Minibinder variants against a putative FdxN element excision controlling factor protein

The target is a putative FdxN element excision controlling factor protein from Cyanobacteriota.

Target sequence: MAELKDYRCLVEDLLRELHGYDHSSHSDVESQLVFDAEHNHYLLIDVGWEQKQFVYGTIVHIDIKDNKVWIQRNNTEINLAERLVEQGIPKQNIVLGLHSPFMRKASGYAVG

Starting binder sequence: NREDRSPAEQAEVDRRKRMRRLKRTRKALKRRLGLYKKLLAGNDPGHAPEDRAELQSRIAQTAYDIVQVIKAEIAVAAQ

This is the structural model for those sequences.
């Protein structure tokens, strides 16, 4: 089935898709993809000035560690875990890192 | 193109983009709130009191955050 190299590709493709939704407009706030493949950290962030307000925030943060995909932050309306399952990642290889270990036990995904 | 826009047109583009970000955040929080409420309503009698208290605290905080985002949306809409 899917190998760790495939997980990286699937995660990167998902984040590129999300980035594409916001990339079409010109703004001082920039959506940035940050892929650290050496340490398996994959982020989508907003950064920049909008009028007199500095906008800085991680929209999505996914790690690949311990042979599993860890969803560390999801500030979108999209169920990232379900999307990754649809792409072929087994539920037992996905961790909802944004939830406490207690809450993960009820999720149907891996606890750790 | 930004350089082809009047200041009024650019302000409207910026306002719409801020509104889209706020709505995205509100939708994410509403999804999270729904999950927490579902976990609490599952009512596993084996839940430790502190685990139930954690869920209730997260529900309260998430509901508060949603209200703050809605207030921000209203303020942006009034600009």
């Amino acid at each position: 089935m899917a190998e760790l190299k495939d997980y990286r590709c699937l995660v990167e493709d998902l984040l590129r898709e999300l980035h594409g939704y916001d990339h079409s407009s010109h703004s001082d706030v920039e959506s940035q993809l940050v892929f650290d493949a050496e340490h398996n950290h994959y982020l989508l962030i907003d950064v920049g000035w909008e009028q007199k307000q500095f906008v800085y925030g991680t929209i999505v943060h996914i790690d690949i560690k311990d042979n599993k995909v860890w969803i560390q932050r999801n500030n979108t309306e999209i169920n990232l875990a379900e999307r990754l399952v649809e792409q072929g990642i087994p539920k037992q290889n996905i961790v909802l890192g944004l939830h406490s270990p207690f809450m993960r036990k009820a999720s149907g995904y891996a606890v750790g | 193109n930004r350089e082809d826009r009047s200041p009024a047109e650019q302000a409207e583009v910026d306002r719409r983009k801020r509104m889209r970000r706020l709505k995205r955040t509100r939708k994410a929080l509403k999804r999270r709130l729904g999950l927490y409420k579902k976990l609490l309503a599952g009512n596993d009698p084996g839940h430790a009191p502190e685990d139930r208290a954690e869920l209730q605290s997260r529900i309260a905080q998430t509901a508060y955050d949603i209200v703050q985002v809605i207030k921000a949306e209203i303020a942006v809409a009034a600009q």

Nothing here is measured at the bench; all structures and binding outcomes are computed.

1. The first mutant combines R24Y and R32E in helix 1. The starting binder, the initial template, has no reliable placement on the target, so neither arginine has assignable contacts. Following these swaps, the complex is predicted to be less stable. Its placement remains uncertain, leaving the loss unexplained.

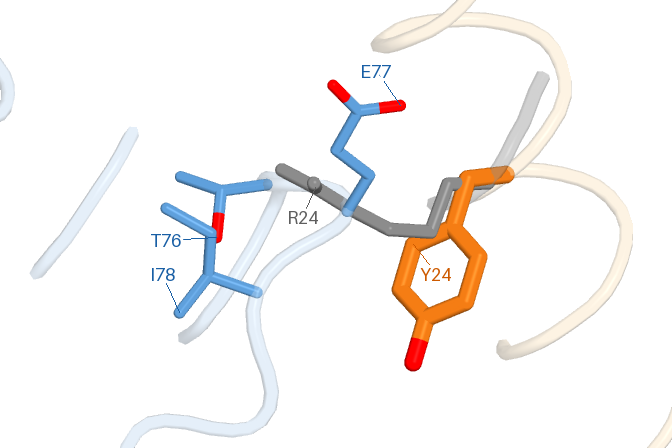
R24Y near target Thr76, Glu77 and Ile78, with the old binder overlaid on the mutant's pose, the old side chain gray, the new orange and target residues blue. These views use one predicted model apiece and draw its polar contacts as dashes; the text goes by what most predictions agree on, which may be fewer bonds.

2. R18K and R32Y replace two helix 1 arginines, again without assignable partners. In this mutant, predicted binding is stronger than in the template, and both swaps are kept. A defined pose appears: binder Lys18 hydrogen-bonds to target Gln53, while binder Tyr32 bonds to the backbone of target Asn74 and rests against Leu98 and His99. The ring plausibly anchors the helix, though neither swap is tested alone.

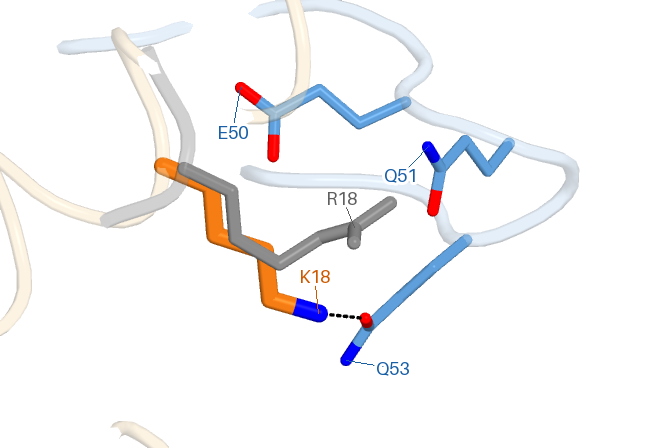
R18K beside target Glu50, Gln51 and Gln53.

3. K27D reverses the charge of a helix 1 lysine lying against target Glu77. The computed binding verdict: worsened, so lysine stays. The mutant cannot be placed reliably, perhaps because aspartate repels that glutamate.

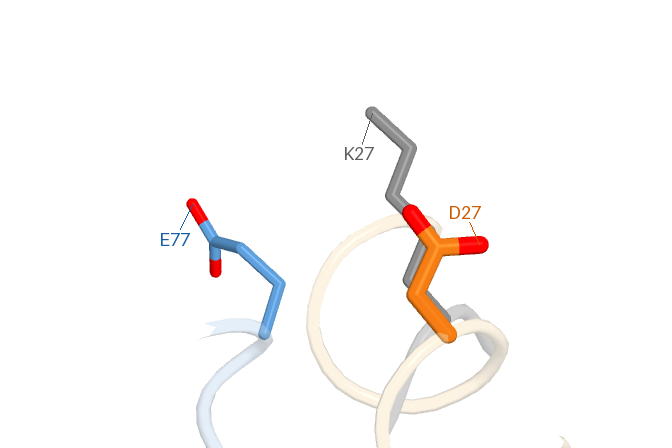
K27D beside target Glu77.

4. N43L changes a loop asparagine that only grazes target Phe102. Against the template, this mutant wins on predicted affinity by a wide margin and replaces it. Binder Leu43 packs against the ring, probably a better nonpolar match than the amide. Elsewhere, binder Arg5 and Val13 engage target His26, while binder Lys18 loses its bond to target Gln53.

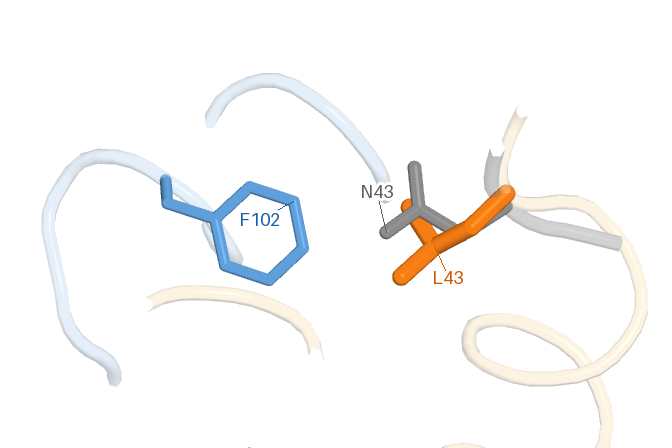
N43L beside target Phe102.

5. K17S shortens a helix 1 lysine that leans on target Ser27. As I read the prediction, this is a large gain for binding, and it carries forward. Binder Ser17 hydrogen-bonds to target Ser27 and Glu50, suggesting that a compact hydroxyl fits between them better than a long side chain. Binder Tyr36 also gains a bond to target His99, although binder Lys18 and Leu35 lose some packing.

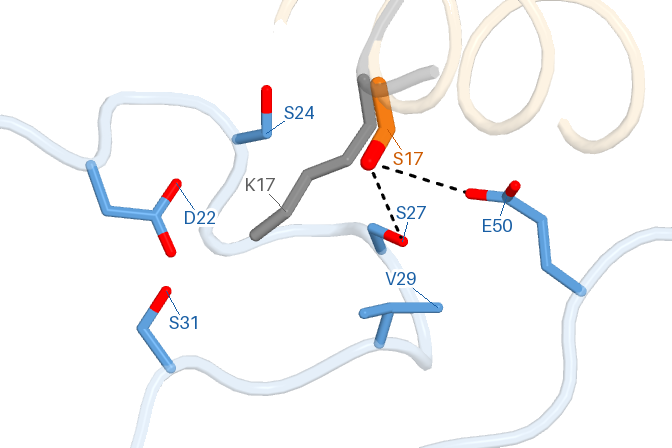
K17S among target Asp22, Ser27, Val29 and Glu50.

6. S17N alters that bridging serine, and E54S shortens a helix 2 glutamate that hydrogen-bonds to target Ser100 and touches Met103. Following both swaps, the modelled complex is far less stable, and the template stands. Binder Asn17 bonds to target Ser27 but not Glu50, and binder Ser54 has no lasting contact. Bonds to target His99 and Gln51 also disappear. Either swap could be responsible.

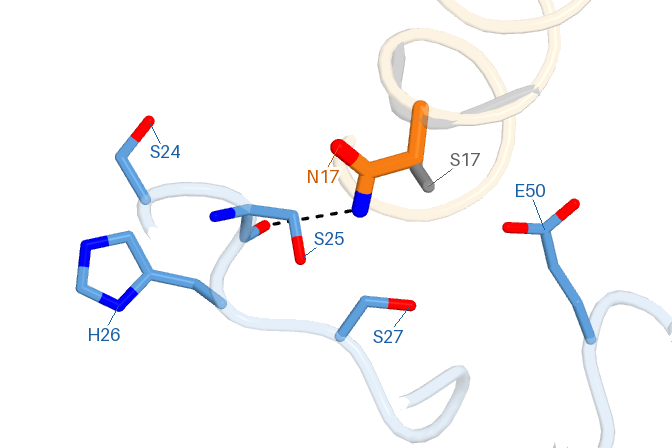
S17N near target His26, Ser27 and Glu50.

7. Y36A removes a helix 1 tyrosine that covers target His99 and Met103 and hydrogen-bonds to the former. Binding is predicted to be much weaker than in the template, so tyrosine stays. The mutant has no dependable pose, which suggests the ring supplies an anchor that a methyl group cannot.

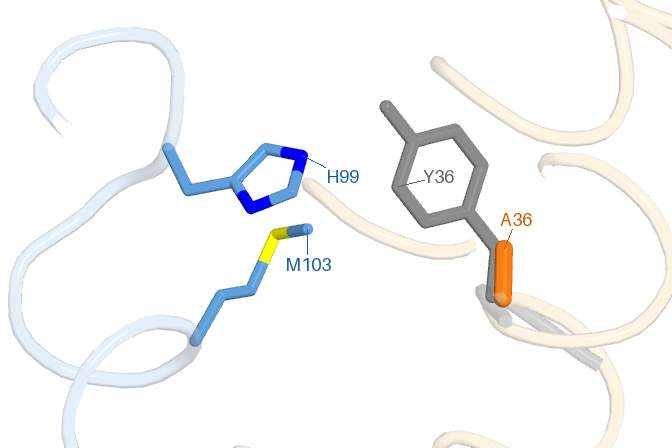
Y36A overlaid on the earlier pose, beside target His99 and Met103.

8. N1H changes the binder's first residue, which brushes target His26. The predicted binding verdict: steady, and the swap is not adopted. Histidine finds no regular partner, so this terminus probably contributes little.

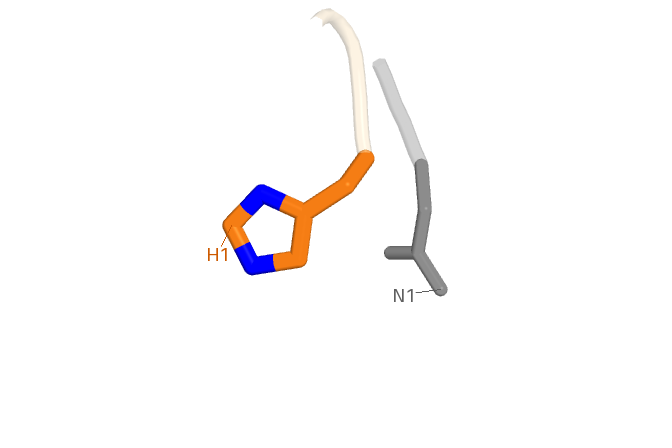
N1H, with no target residue near enough to draw.

9. R21F replaces a helix 1 arginine that touches target Val29 and forms a salt bridge with Glu50. Against the template, the mutant loses heavily on predicted affinity and is dropped. Binder Phe21 scarcely reaches target Asn75. The missing charge pair is the likely cost, despite new bonds from binder Arg5 and Gln10 to target Asp28.

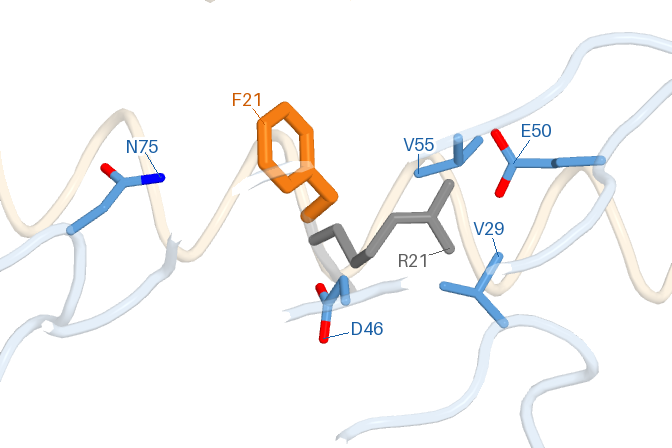
R21F among target Val29, Glu50, Val55 and Asn75.

10. N1S changes the terminus near target His26, and L39K replaces a helix 1 leucine resting on target Ala106. To my eye, the pair is a large computed loss for binding, and neither is kept. Neither new residue holds a contact, and the binder sits differently. Putting charge at a nonpolar contact seems the likelier cause, since position 1 tolerates histidine, but the swaps are not separated.

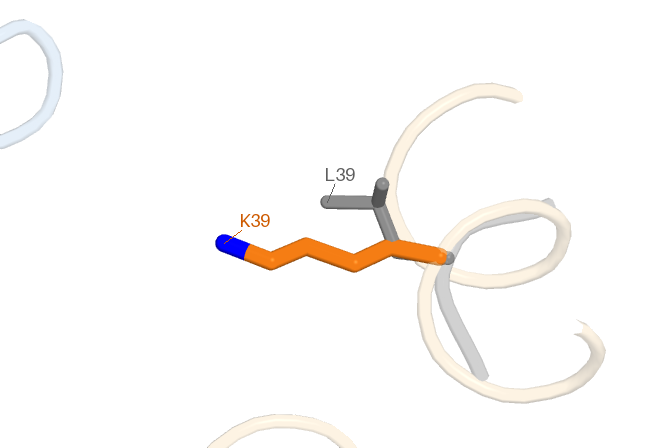
L39K, with the old binder overlaid on the new pose and no target residue within drawing range.

11. D51H replaces a helix 2 aspartate lying against target Phe102. Following the swap, the modelled complex is about equally stable, and the template is unchanged. Histidine meets the same ring, so negative charge appears unnecessary here. Small gains along helix 1 accompany the loss of binder Tyr36's hydrogen bond to target His99.

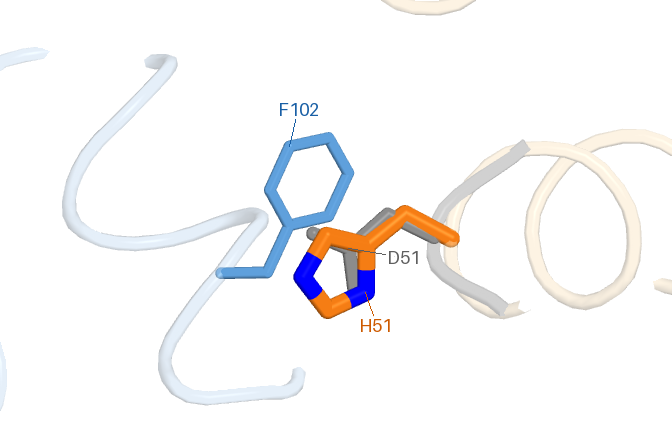
D51H beside target Phe102.

12. R31M changes a helix 1 arginine touching target Asn79, and H47T a loop histidine touching target Phe102. In this mutant, computed binding is stronger than in the template, and both swaps carry forward. Binder Met31 spans target Glu77 and Asn79, while binder Thr47 keeps the ring contact. Binder Arg5 and Gln10 engage target Asp28 as a few other contacts lapse. Methionine's broader packing may help, but the credit belongs to the pair.

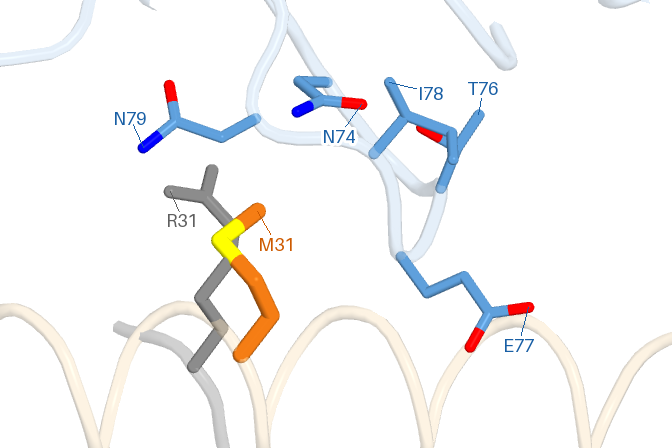
R31M near target Glu77, Ile78 and Asn79.

13. R58M replaces a helix 2 arginine that lies on target Met103. The modelled binding verdict: steady, so arginine remains. Methionine makes the same contact, suggesting that packing matters more here than charge. Binder Leu55 also reaches target Met103, while binder Leu39 leaves target Ala106.

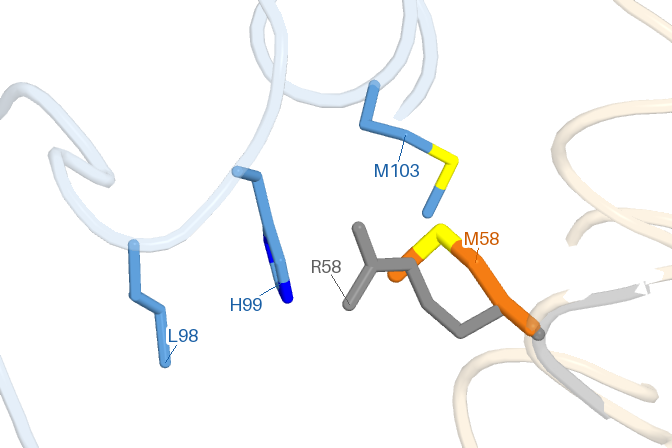
R58M near target Leu98, His99 and Met103.

14. M31N and Y36S replace the helix 1 methionine on target Glu77 and Asn79 and the tyrosine on target His99 and Met103. Against the template, this mutant loses badly on expected affinity and is set aside. Binder Asn31 bonds to the backbone of target Glu77, but binder Ser36 only skims target Met103. Lost aromatic packing would agree with Y36A, though M31N may contribute.

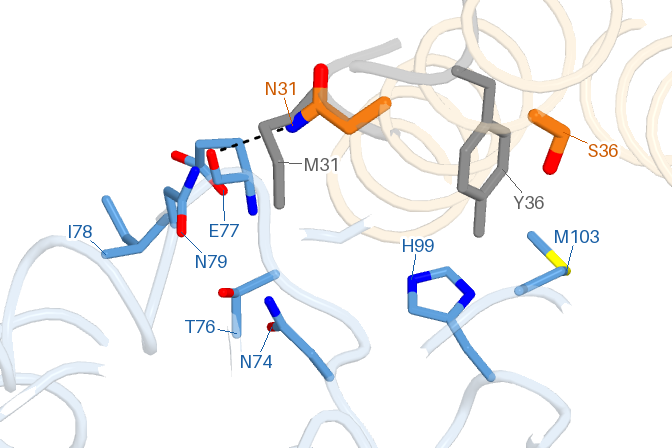
M31N and Y36S with target Glu77, Asn79, His99 and Met103.

15. S17K restores lysine where serine bridges target Ser27 and Glu50, and D51Y enlarges the aspartate on target Phe102. I see the pair as a large predicted loss for binding, and the template holds. Binder Tyr51 spreads over target Phe102, Met103 and Ala106, but binder Lys17 merely touches target Ser27, and bonds to target Asp28 vanish. Mutant 5 points toward the lysine as the cause, without clearing the tyrosine.

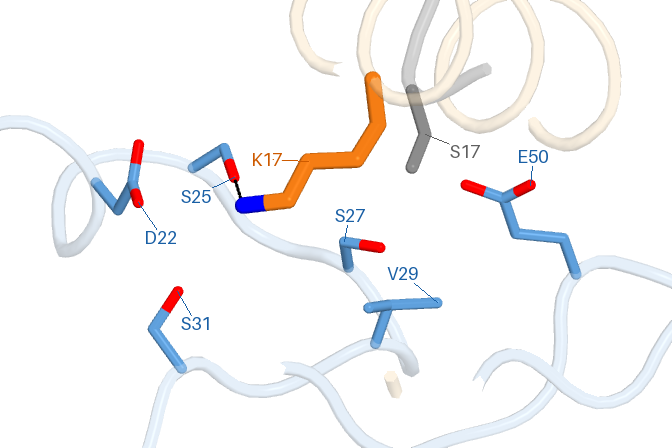
S17K among target Asp22, Ser27, Val29 and Glu50.

16. R2G and L43Y alter loop residues resting on target Asp28 and Phe102, respectively. Following these swaps, the complex is computed to be less stable, and neither is retained. Binder Gly2 holds no contact, and although binder Tyr43 still meets target Phe102, binder Thr47 no longer does. The larger ring may crowd the loop, or the arginine may be missed.

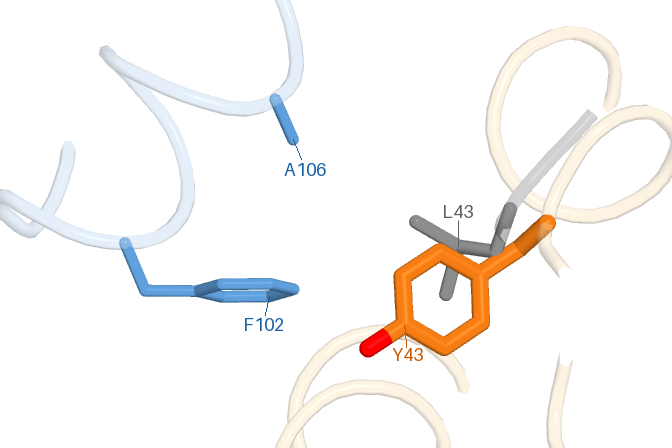
L43Y beside target Phe102 and Ala106.

17. A28R lengthens a helix 1 alanine tucked against target Asn75 and Thr76. In this mutant, predicted binding is far weaker than in the template, so alanine stays. Binder Arg28 adds a bond to target Asn75 and reaches Glu77, but binder Arg20 loses its salt bridge to target Asp22, and binder Ser17 and Arg24 lose packing. The extra bulk probably displaces the helix.

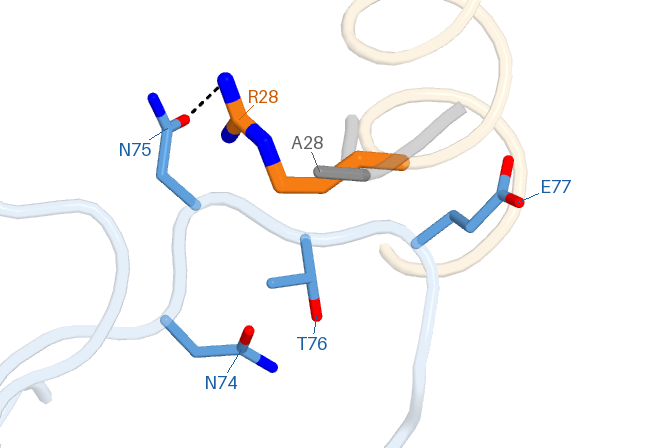
A28R beside target Asn74, Asn75, Thr76 and Glu77.

The best design is mutant 12, which carries K17S, R18K, R31M, R32Y, N43L and H47T and is predicted to bind far better than the start.

Final binder sequence: NREDRSPAEQAEVDRRSKMRRLKRTRKALKMYLGLYKKLLAGLDPGTAPEDRAELQSRIAQTAYDIVQVIKAEIAVAAQ

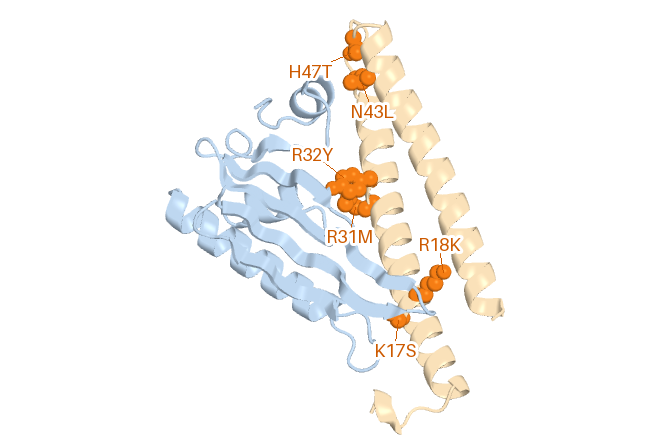
The final complex, with the target pale blue, the binder pale orange and side chains differing from the start as orange spheres.

The predictions favor a helix 1 that is polar early and more hydrophobic later. Binder position 17 suits a small serine between target Ser27 and Glu50, and position 21 an arginine paired with that glutamate. Binder Arg20 and Arg24 pair with target Asp22, the latter also with target Asp46, while binder Lys27 faces target Glu77. Farther along, the models favor alanine at 28 and tyrosines at 32 and 36 around target His99, with the evidence more direct for 36.

Around target Phe102, Met103 and Ala106, they favor nonpolar packing, especially from binder Leu43 and probably Leu39, with binder Glu54 bonding to target Ser100. Binder Met31 and Thr47 are supported only as a pair, and positions 1, 51 and 58 each tolerate a swap. The predictions argue against lysine at 17, phenylalanine at 21, an acid at 27, bulk at 28, a small residue at 36 and, less certainly, charge at 39.